# Nanobody mutations against a BrnT family toxin

The target is a bacterial BrnT family toxin: MEIFEGIDGFQWDVSNIEKNHLKHDVLSSECEEIFFNNPLLVFEDIKHSHHEARYYVLGKTNNNRSLFVVFAVRNKLIRVISARDMSKKERSIYETEAKKNTDV

The starting nanobody, numbered sequentially along its chain, is: QVQLQESGGGLVQPGGSLRLSCAASGSLSSFFLVGWYRQAPGKQRELVAAINYLGLTKYADSVKGRFTISRDNAKNTVYLQMNSLKPEDTAVYYCTAQKPFSPTDYWGQGTQVTVSS

This is the structural model for those sequences.
Amino acid sequence: MEIFEGIDGFQWDVSNIEKNHLKHDVLSSECEEIFFNNPLLVFEDIKHSHHEARYYVLGKTNNNRSLFVVFAVRNKLIRVISARDMSKKERSIYETEAKKNTDV
Amino acid sequence: QVQLQESGGGLVQPGGSLRLSCAASGSLSSFFLVGWYRQAPGKQRELVAAINYLGLTKYADSVKGRFTISRDNAKNTVYLQMNSLKPEDTAVYYCTAQKPFSPTDYWGQGTQVTVSS
């Protein structure tokens, strides 16, 4: 993963905490959990990465909730832009990639 | 195969400090998550601290502000700096690691930390 040289944490303020909680019932804690649960699929959002690199991720919370999260990295902090449950298509992509890598 | 070897445990007085080390047989940069769990007698094993491949860290509430996880990729070693130790921190501490997409967690043998006067 060559995109990141080091991340110090998350940047939260009232606007991004309340926006995702009220709109999609996703807590900031749930967004943070997915970065510690294997597997995490990370994609660069080239279409929206004009002046600031944007990424989206597919991951699981500690309670196995499947999330789609868009974020940017600012001053070595992750700023969540939006978070919601995965769509059916996104869940299919996630499960397919997870199955590919379960063979040990 | 991944082998993990802990060191740095021991007996320390309350308020004291210890630094645990976990040496890995492979490259630390290849892991998704590396961390420390602990298990006290008669209690369930609990997460203490973890650091993921991005450098993000997390801590159990009981150790926040007192413990710091870090890694040194050049030495393939993960550290747990434990300050302001309390008797409640007495436990066997295990180093753990996960490779990306792997269903298997790797565990060290454990190192005993005892906080007592």

All structures and binding outcomes here are computed predictions, not measurements.

Round 1. Two nanobody residues in CDR3 change, Lys99 to Tyr and Thr104 to Tyr. Lys99 hydrogen-bonds through its backbone to target Asn38, while Thr104 has no stable contact. The result is a predicted gain, and the variant becomes the parent sequence. Tyr99 keeps the backbone bond and Tyr104 finds no steady partner, so the contacts do not explain the improvement.

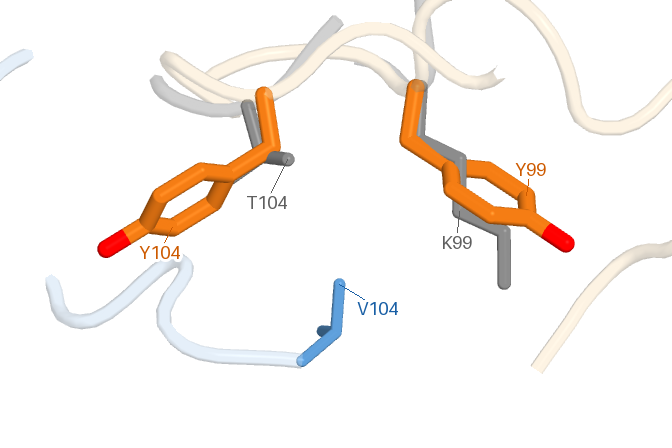
Lys99 to Tyr and Thr104 to Tyr with target Val104; in close-ups, old side chains are gray, new ones orange and target residues blue. Throughout, dashed lines are the polar contacts of just the one model drawn; some don't hold up in repeat predictions, and the text doesn't count them.

Round 2. Ser102 to His alters a CDR3 residue that only grazes target Asn38. The variant is predicted to bind worse and is dropped. Histidine makes the same faint contact, leaving the cause unclear.

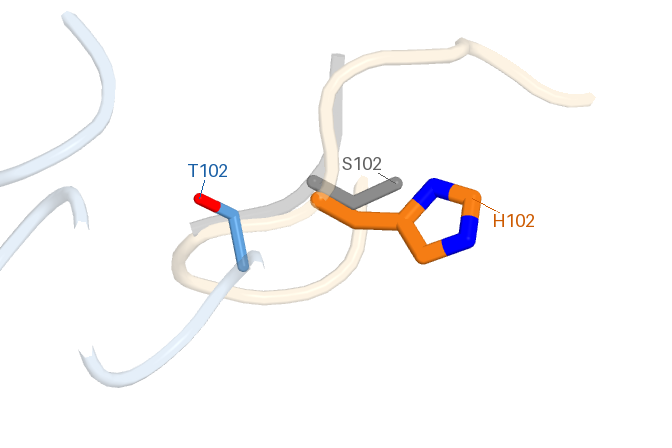
Ser102 to His, with target Thr102.

Round 3. The mutation is Leu56 to Phe, in CDR2. The leucine rests in a hydrophobic patch formed by target Ile7, Gly9, Phe10, Phe35, Phe36 and Ile78. A large predicted loss follows. Phenylalanine keeps these contacts except Gly9, but nanobody Leu54 loses its backbone hydrogen bond to target Ile7. The bulkier ring probably pushes the two backbones apart.

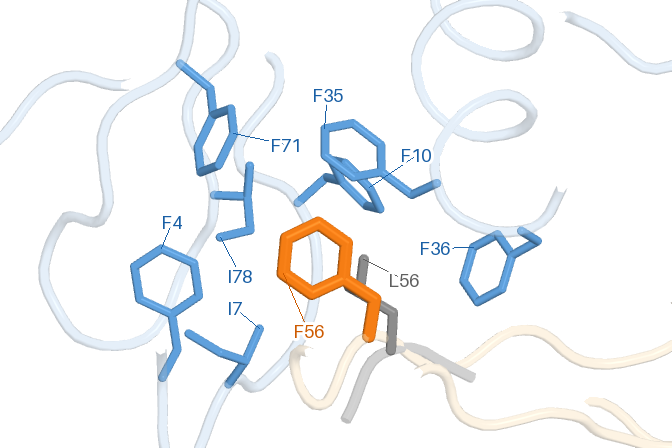
Leu56 to Phe among target Ile7, Phe10, Phe35, Phe36 and Ile78.

Round 4. Asn52 to Trp in CDR2 is paired with Pro103 to Asn in CDR3. Asn52 hydrogen-bonds to the backbone of target Phe35 and lies against Phe36; Pro103 has no lasting contact. Predicted binding is much worse, and no reliable bound structure emerges. Tryptophan may be too large for this close polar contact, though the two mutations are not separated.

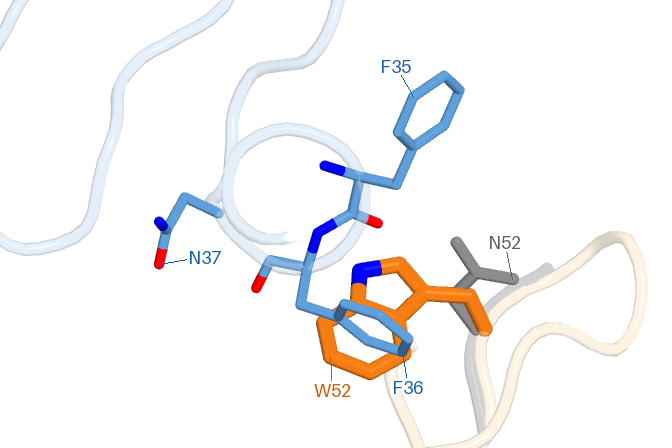
Asn52 to Trp, overlaid on the parent pose, with target Phe35, Phe36 and Asn37.

Round 5. This round combines Asn52 to Leu, Gly55 to Leu, Gln98 to Thr and Tyr99 to Lys. On the target, Asn52 bonds to the Phe35 backbone, Gly55 brushes Ile7, and Gln98 and Tyr99 meet Asn38. The predicted loss is large, with no dependable placement of the nanobody. Leucine cannot supply asparagine's side-chain hydrogen bond, which is one of several possible causes.

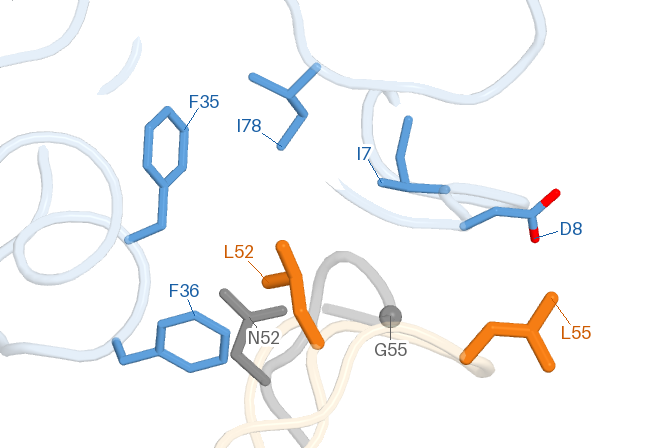
Asn52 to Leu and Gly55 to Leu near target Ile7, Phe35 and Phe36.

Round 6. Phe32 to Met in CDR1 joins Asn52 to Ser, Leu54 to Pro and Gly55 to Ser. Phe32 covers target Phe36, Asn37, Asn38 and Leu40, and Leu54 packs against target Phe4 and Phe35 while bonding to the Ile7 backbone. Asn52 and Gly55 sit as before. This variant is predicted to bind far worse, and its pose is uncertain. Proline lacks a backbone NH and restricts loop shape, so it may contribute.

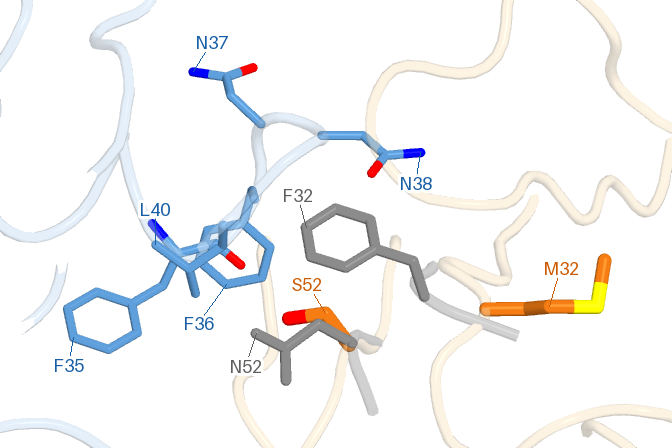
Phe32 to Met and Asn52 to Ser, overlaid on the parent pose, with target Phe35, Phe36, Asn38 and Leu40.

Round 7. Tyr53 to Arg in CDR2 accompanies Tyr99 to Lys. Tyr53 lightly touches target Met1, Leu40 and Val42, and Tyr99 makes its backbone bond to target Asn38. The pair gives a predicted loss. Arg53 has no steady contact and nanobody Gln98 leaves Asn38, although Lys99 keeps the bond. A charge may suit those nonpolar neighbors poorly, but undoing part of round 1 could also matter.

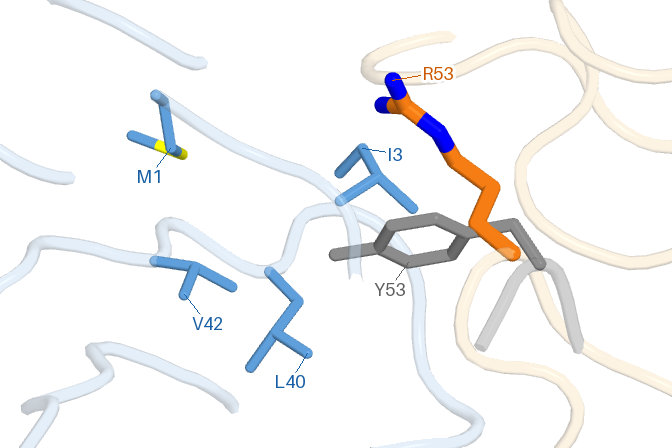
Tyr53 to Arg beside target Met1, Leu40 and Val42.

Round 8. Leu54 to Val shortens the side chain lying against target Phe4 and Phe35. Binding is predicted to be worse. Valine retains only Phe4, losing both Phe35 and the backbone bond to target Ile7. Its short, branched side chain probably cannot reach far enough to seat the loop.

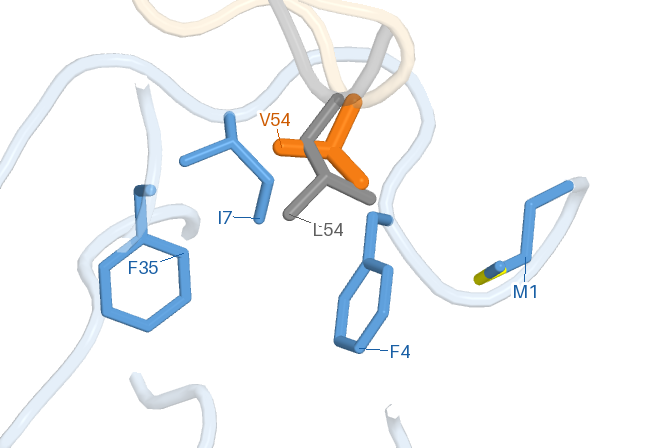
Leu54 to Val with target Phe4, Ile7 and Phe35.

Round 9. The mutations are Phe32 to Gln, Tyr53 to Met, Leu56 to Met and Phe101 to Gln. The first three touch the target surfaces already described. Phe101, in CDR3, bonds through its backbone to target Asn38 and packs against Pro39, Leu41, Ala98 and Thr102. A large loss is predicted, without a trustworthy complex. Replacing two aromatic rings with polar amides plausibly removes important packing.

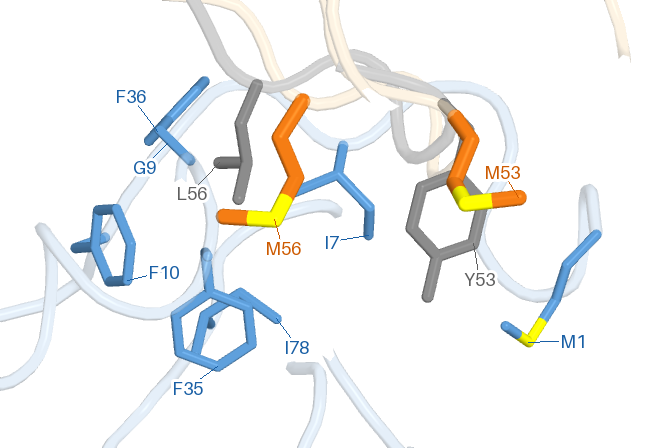
Leu56 to Met and Tyr53 to Met with target Met1, Ile7, Phe35 and Phe36.

Round 10. Tyr53 to Phe removes the hydroxyl from a ring that skims target Met1, Leu40 and Val42. The variant is predicted to bind better and becomes the parent sequence. Phe53 now packs properly against Met1 and Leu40. Without a hydroxyl needing water or a bonding partner, the ring can probably settle closer to this greasy surface.

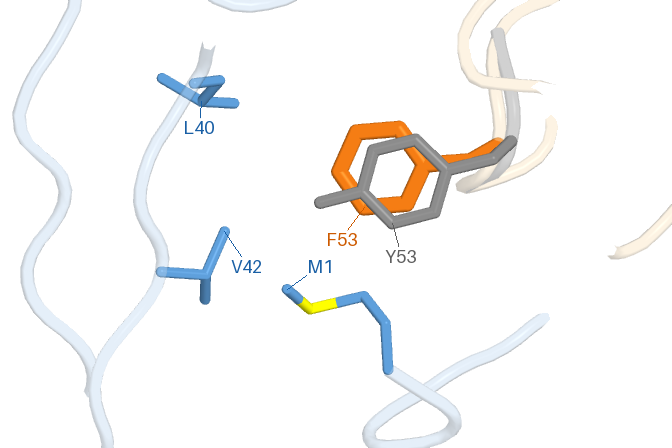
Tyr53 to Phe beside target Met1, Leu40 and Val42.

Round 11. Phe32 to Met comes with Leu54 to Tyr. Phe32 lies over target Phe36 to Asn38 and Leu40, and Leu54 against target Phe4, Ile7 and Phe35. The outcome is a large predicted loss, with no convincing pose. Tyrosine might crowd its site, or the missing ring at 32 might be responsible.

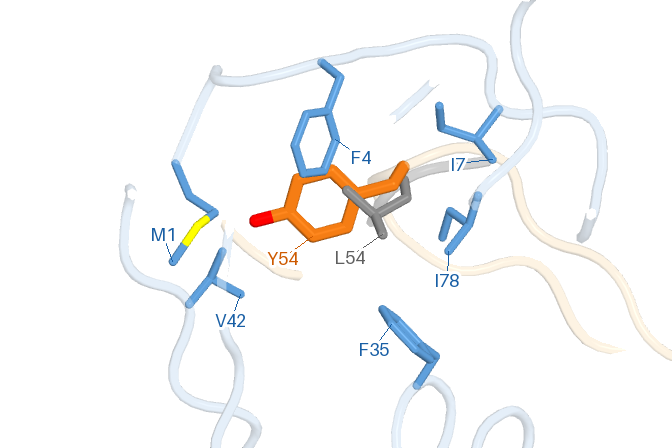
Leu54 to Tyr, overlaid on the parent pose, with target Phe4, Ile7 and Phe35.

Round 12. Leu28 to Ile, Leu56 to Ile, Gln98 to Glu and Tyr99 to Arg are made together. Leu28 in CDR1 has no stable contact, Leu56 fills its hydrophobic patch, and the other two meet target Asn38. The nanobody is predicted to bind much worse. Ile56 trades target Phe35 for Ile78, Glu98 gains a hydrogen bond to Asn38, and Arg99 keeps the backbone bond. Altered packing at 56 may contribute, and the extra bond does not rescue the combination.

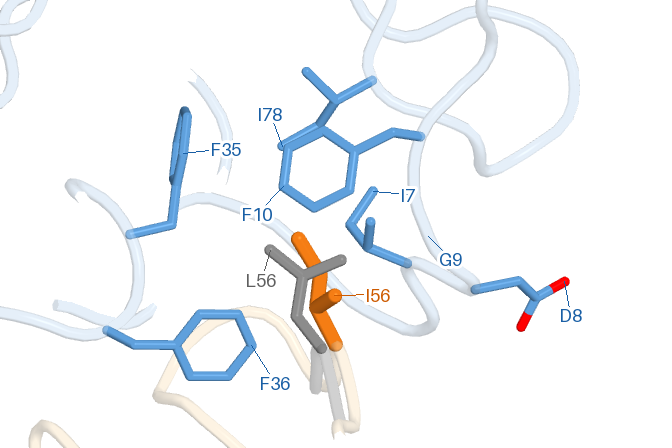
Leu56 to Ile among target Ile7, Phe10, Phe35, Phe36 and Ile78.

Round 13. Here the mutations are Leu33 to Glu, Gly55 to Arg, Pro100 to Val and Phe101 to Ile. On the target, Leu33 of CDR1 leans on Phe36, Gly55 grazes Ile7, Pro100 grazes Asn38, and Phe101 covers Pro39, Leu41 and Asn101. Predicted binding falls sharply, and the pose is unresolved. New charges beside hydrophobic residues are a possible cause.

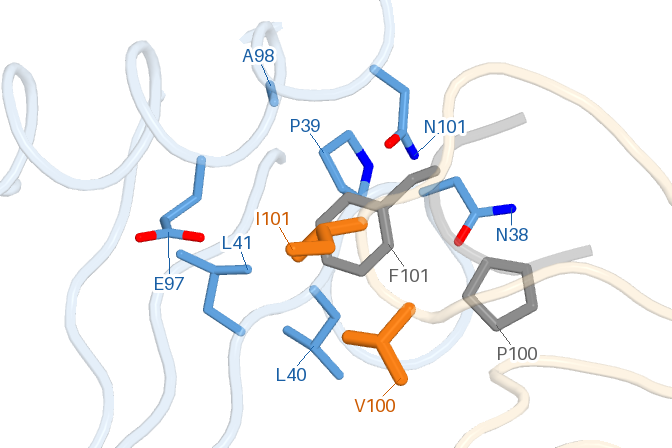
Phe101 to Ile and Pro100 to Val with target Asn38, Pro39, Leu41 and Asn101.

Round 14. Leu33 to Trp, Leu54 to His, Thr57 to Ser and Phe101 to Leu change all three CDRs. Leu33 and, faintly, Thr57 touch target Phe36, while Leu54 and Phe101 pack as in the last few rounds. This is a large predicted loss with no reliable binding position. Three packing residues change shape at once, so blame cannot be assigned.

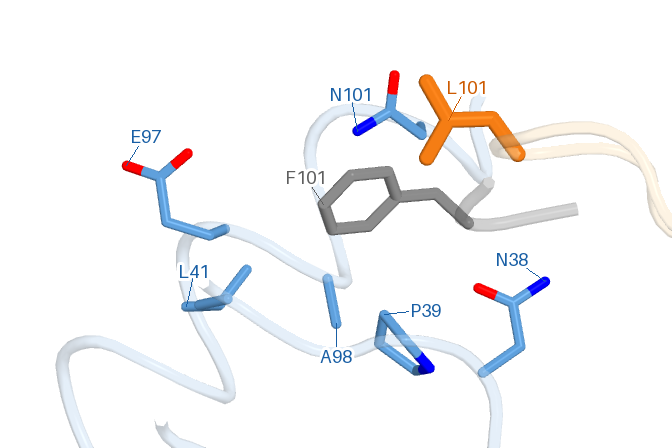
Phe101 to Leu, overlaid on the parent pose, with target Pro39, Leu41 and Asn101.

Round 15. Gly55 to Ile adds a side chain where the nanobody just brushes target Ile7. The variant is predicted to bind far worse. Ile55 contacts target Gly6, while nanobody Gln98 loses Asn38. Glycine allows backbone angles that other residues resist, so CDR2 may need it to turn. That would also fit rounds 5, 6 and 13.

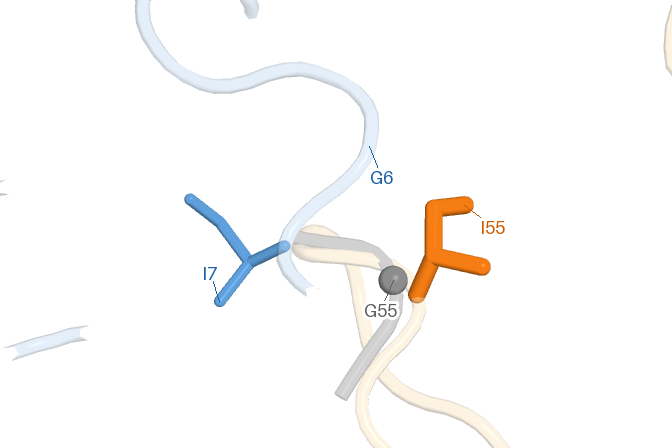
Gly55 to Ile beside target Gly6 and Ile7.

Round 16. Phe32 to Met is made alone, at the position covering target Phe36, Asn37, Asn38 and Leu40. A large predicted loss results. Methionine touches the same residues, so contacts alone do not explain it, but a flat, rigid ring probably fits more snugly. This mutation could account for much of the loss in rounds 6 and 11.

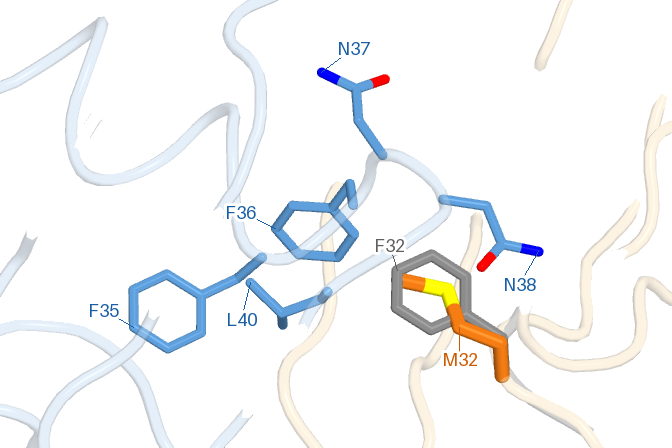
Phe32 to Met with target Phe36, Asn37, Asn38 and Leu40.

Round 17. Leu54 to Ala and Leu56 to Arg are combined with Gln98 to Lys and Tyr99 to Glu. Both leucines pack around target Ile7 and Phe35, and the CDR3 pair meets target Asn38. Binding is predicted to be much worse, and the nanobody cannot be placed with confidence. Shrinking one leucine and charging the other likely spoils the hydrophobic fit.

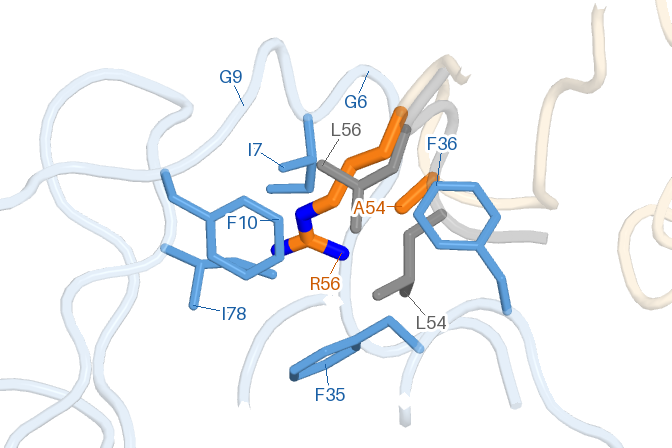
Leu56 to Arg and Leu54 to Ala, overlaid on the parent pose, with target Ile7, Phe10, Phe35 and Phe36.

Round 18. The mutations are Ser30 to Glu and Val34 to Ile in CDR1, Leu54 to Met, and Pro103 to Lys. Only Leu54 has steady target contacts, with Phe4, Ile7 and Phe35. A predicted gain makes this the parent sequence. Met54 keeps those contacts and the Ile7 backbone bond, and also reaches target Phe71 and Ile78. Lys103 grazes target Thr102 and Val104, Glu30 and Ile34 make no stable contact, and Gln98 loses target Asn38. Methionine's longer, flexible reach is a plausible reason, though it is not tested alone.

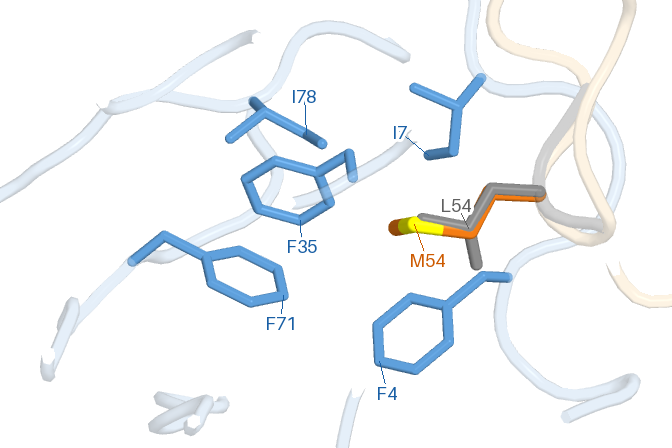
Leu54 to Met among target Phe4, Ile7, Phe35, Phe71 and Ile78.

Round 19. Leu56 to Phe is paired with Pro100 to Ala. Leu56 occupies its usual patch, and Pro100 lightly touches target Asn38. The variant is predicted to bind worse and is not kept. Ala100 still grazes Asn38, while Phe56 trades target Gly9 and Phe10 for Phe4 and Phe71. Nanobody Phe53 and Met54 gain target Val42, and Gln98 regains Asn38, but Met54 loses Ile78 and Ile7, including the backbone bond. As in round 3, the ring seems to displace the loop.

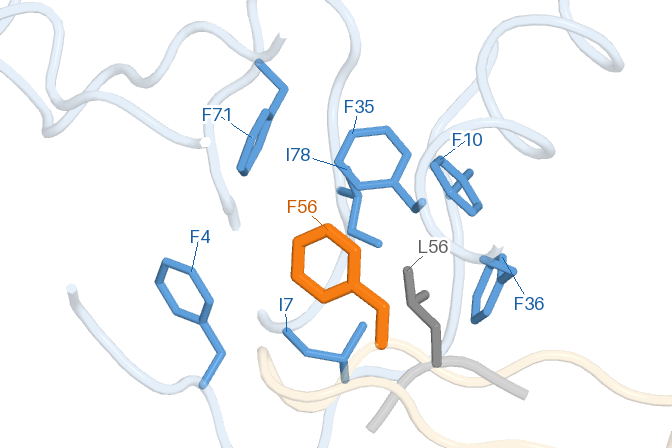
Leu56 to Phe among target Phe4, Ile7, Phe35, Phe36, Phe71 and Ile78.

The best design comes from round 18 and is predicted to bind far better than the start, with a confidently modelled interface. It carries Ser30 to Glu, Val34 to Ile, Tyr53 to Phe, Leu54 to Met, Lys99 to Tyr, Pro103 to Lys and Thr104 to Tyr.

Its sequence is: QVQLQESGGGLVQPGGSLRLSCAASGSLSEFFLIGWYRQAPGKQRELVAAINFMGLTKYADSVKGRFTISRDNAKNTVYLQMNSLKPEDTAVYYCTAQYPFSKYDYWGQGTQVTVSS

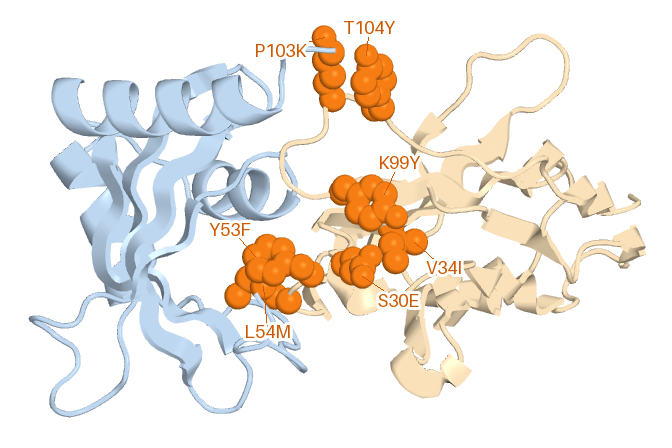
The final complex, with the target pale blue, the nanobody pale orange and side chains that differ from the start as orange spheres.

The predictions favor a closely fitted, hydrophobic CDR2 against the target's Phe35 and Phe36 helix and its Ile7 loop. That means a long, flexible nonpolar residue such as Met at nanobody position 54, Gly at 55, Leu at 56, and Phe at 53 beside target Leu40. They also favor Phe32 lying across target Phe36 to Asn38. Asn52, which bonds to the target Phe35 backbone, and Phe101, against target Pro39 and Leu41, look worth keeping, although both are only changed alongside other mutations. CDR3 holds target Asn38 through backbone bonds from positions 99, 101 and 102, with Ser preferred to His at 102.

The predictions argue against a ring at 56, a short side chain at 54, bulk at 55, losing the ring at 32 and, less directly, charges on the hydrophobic surface. Extra contacts appear to be a poor trade when they cost the backbone bond between nanobody position 54 and target Ile7.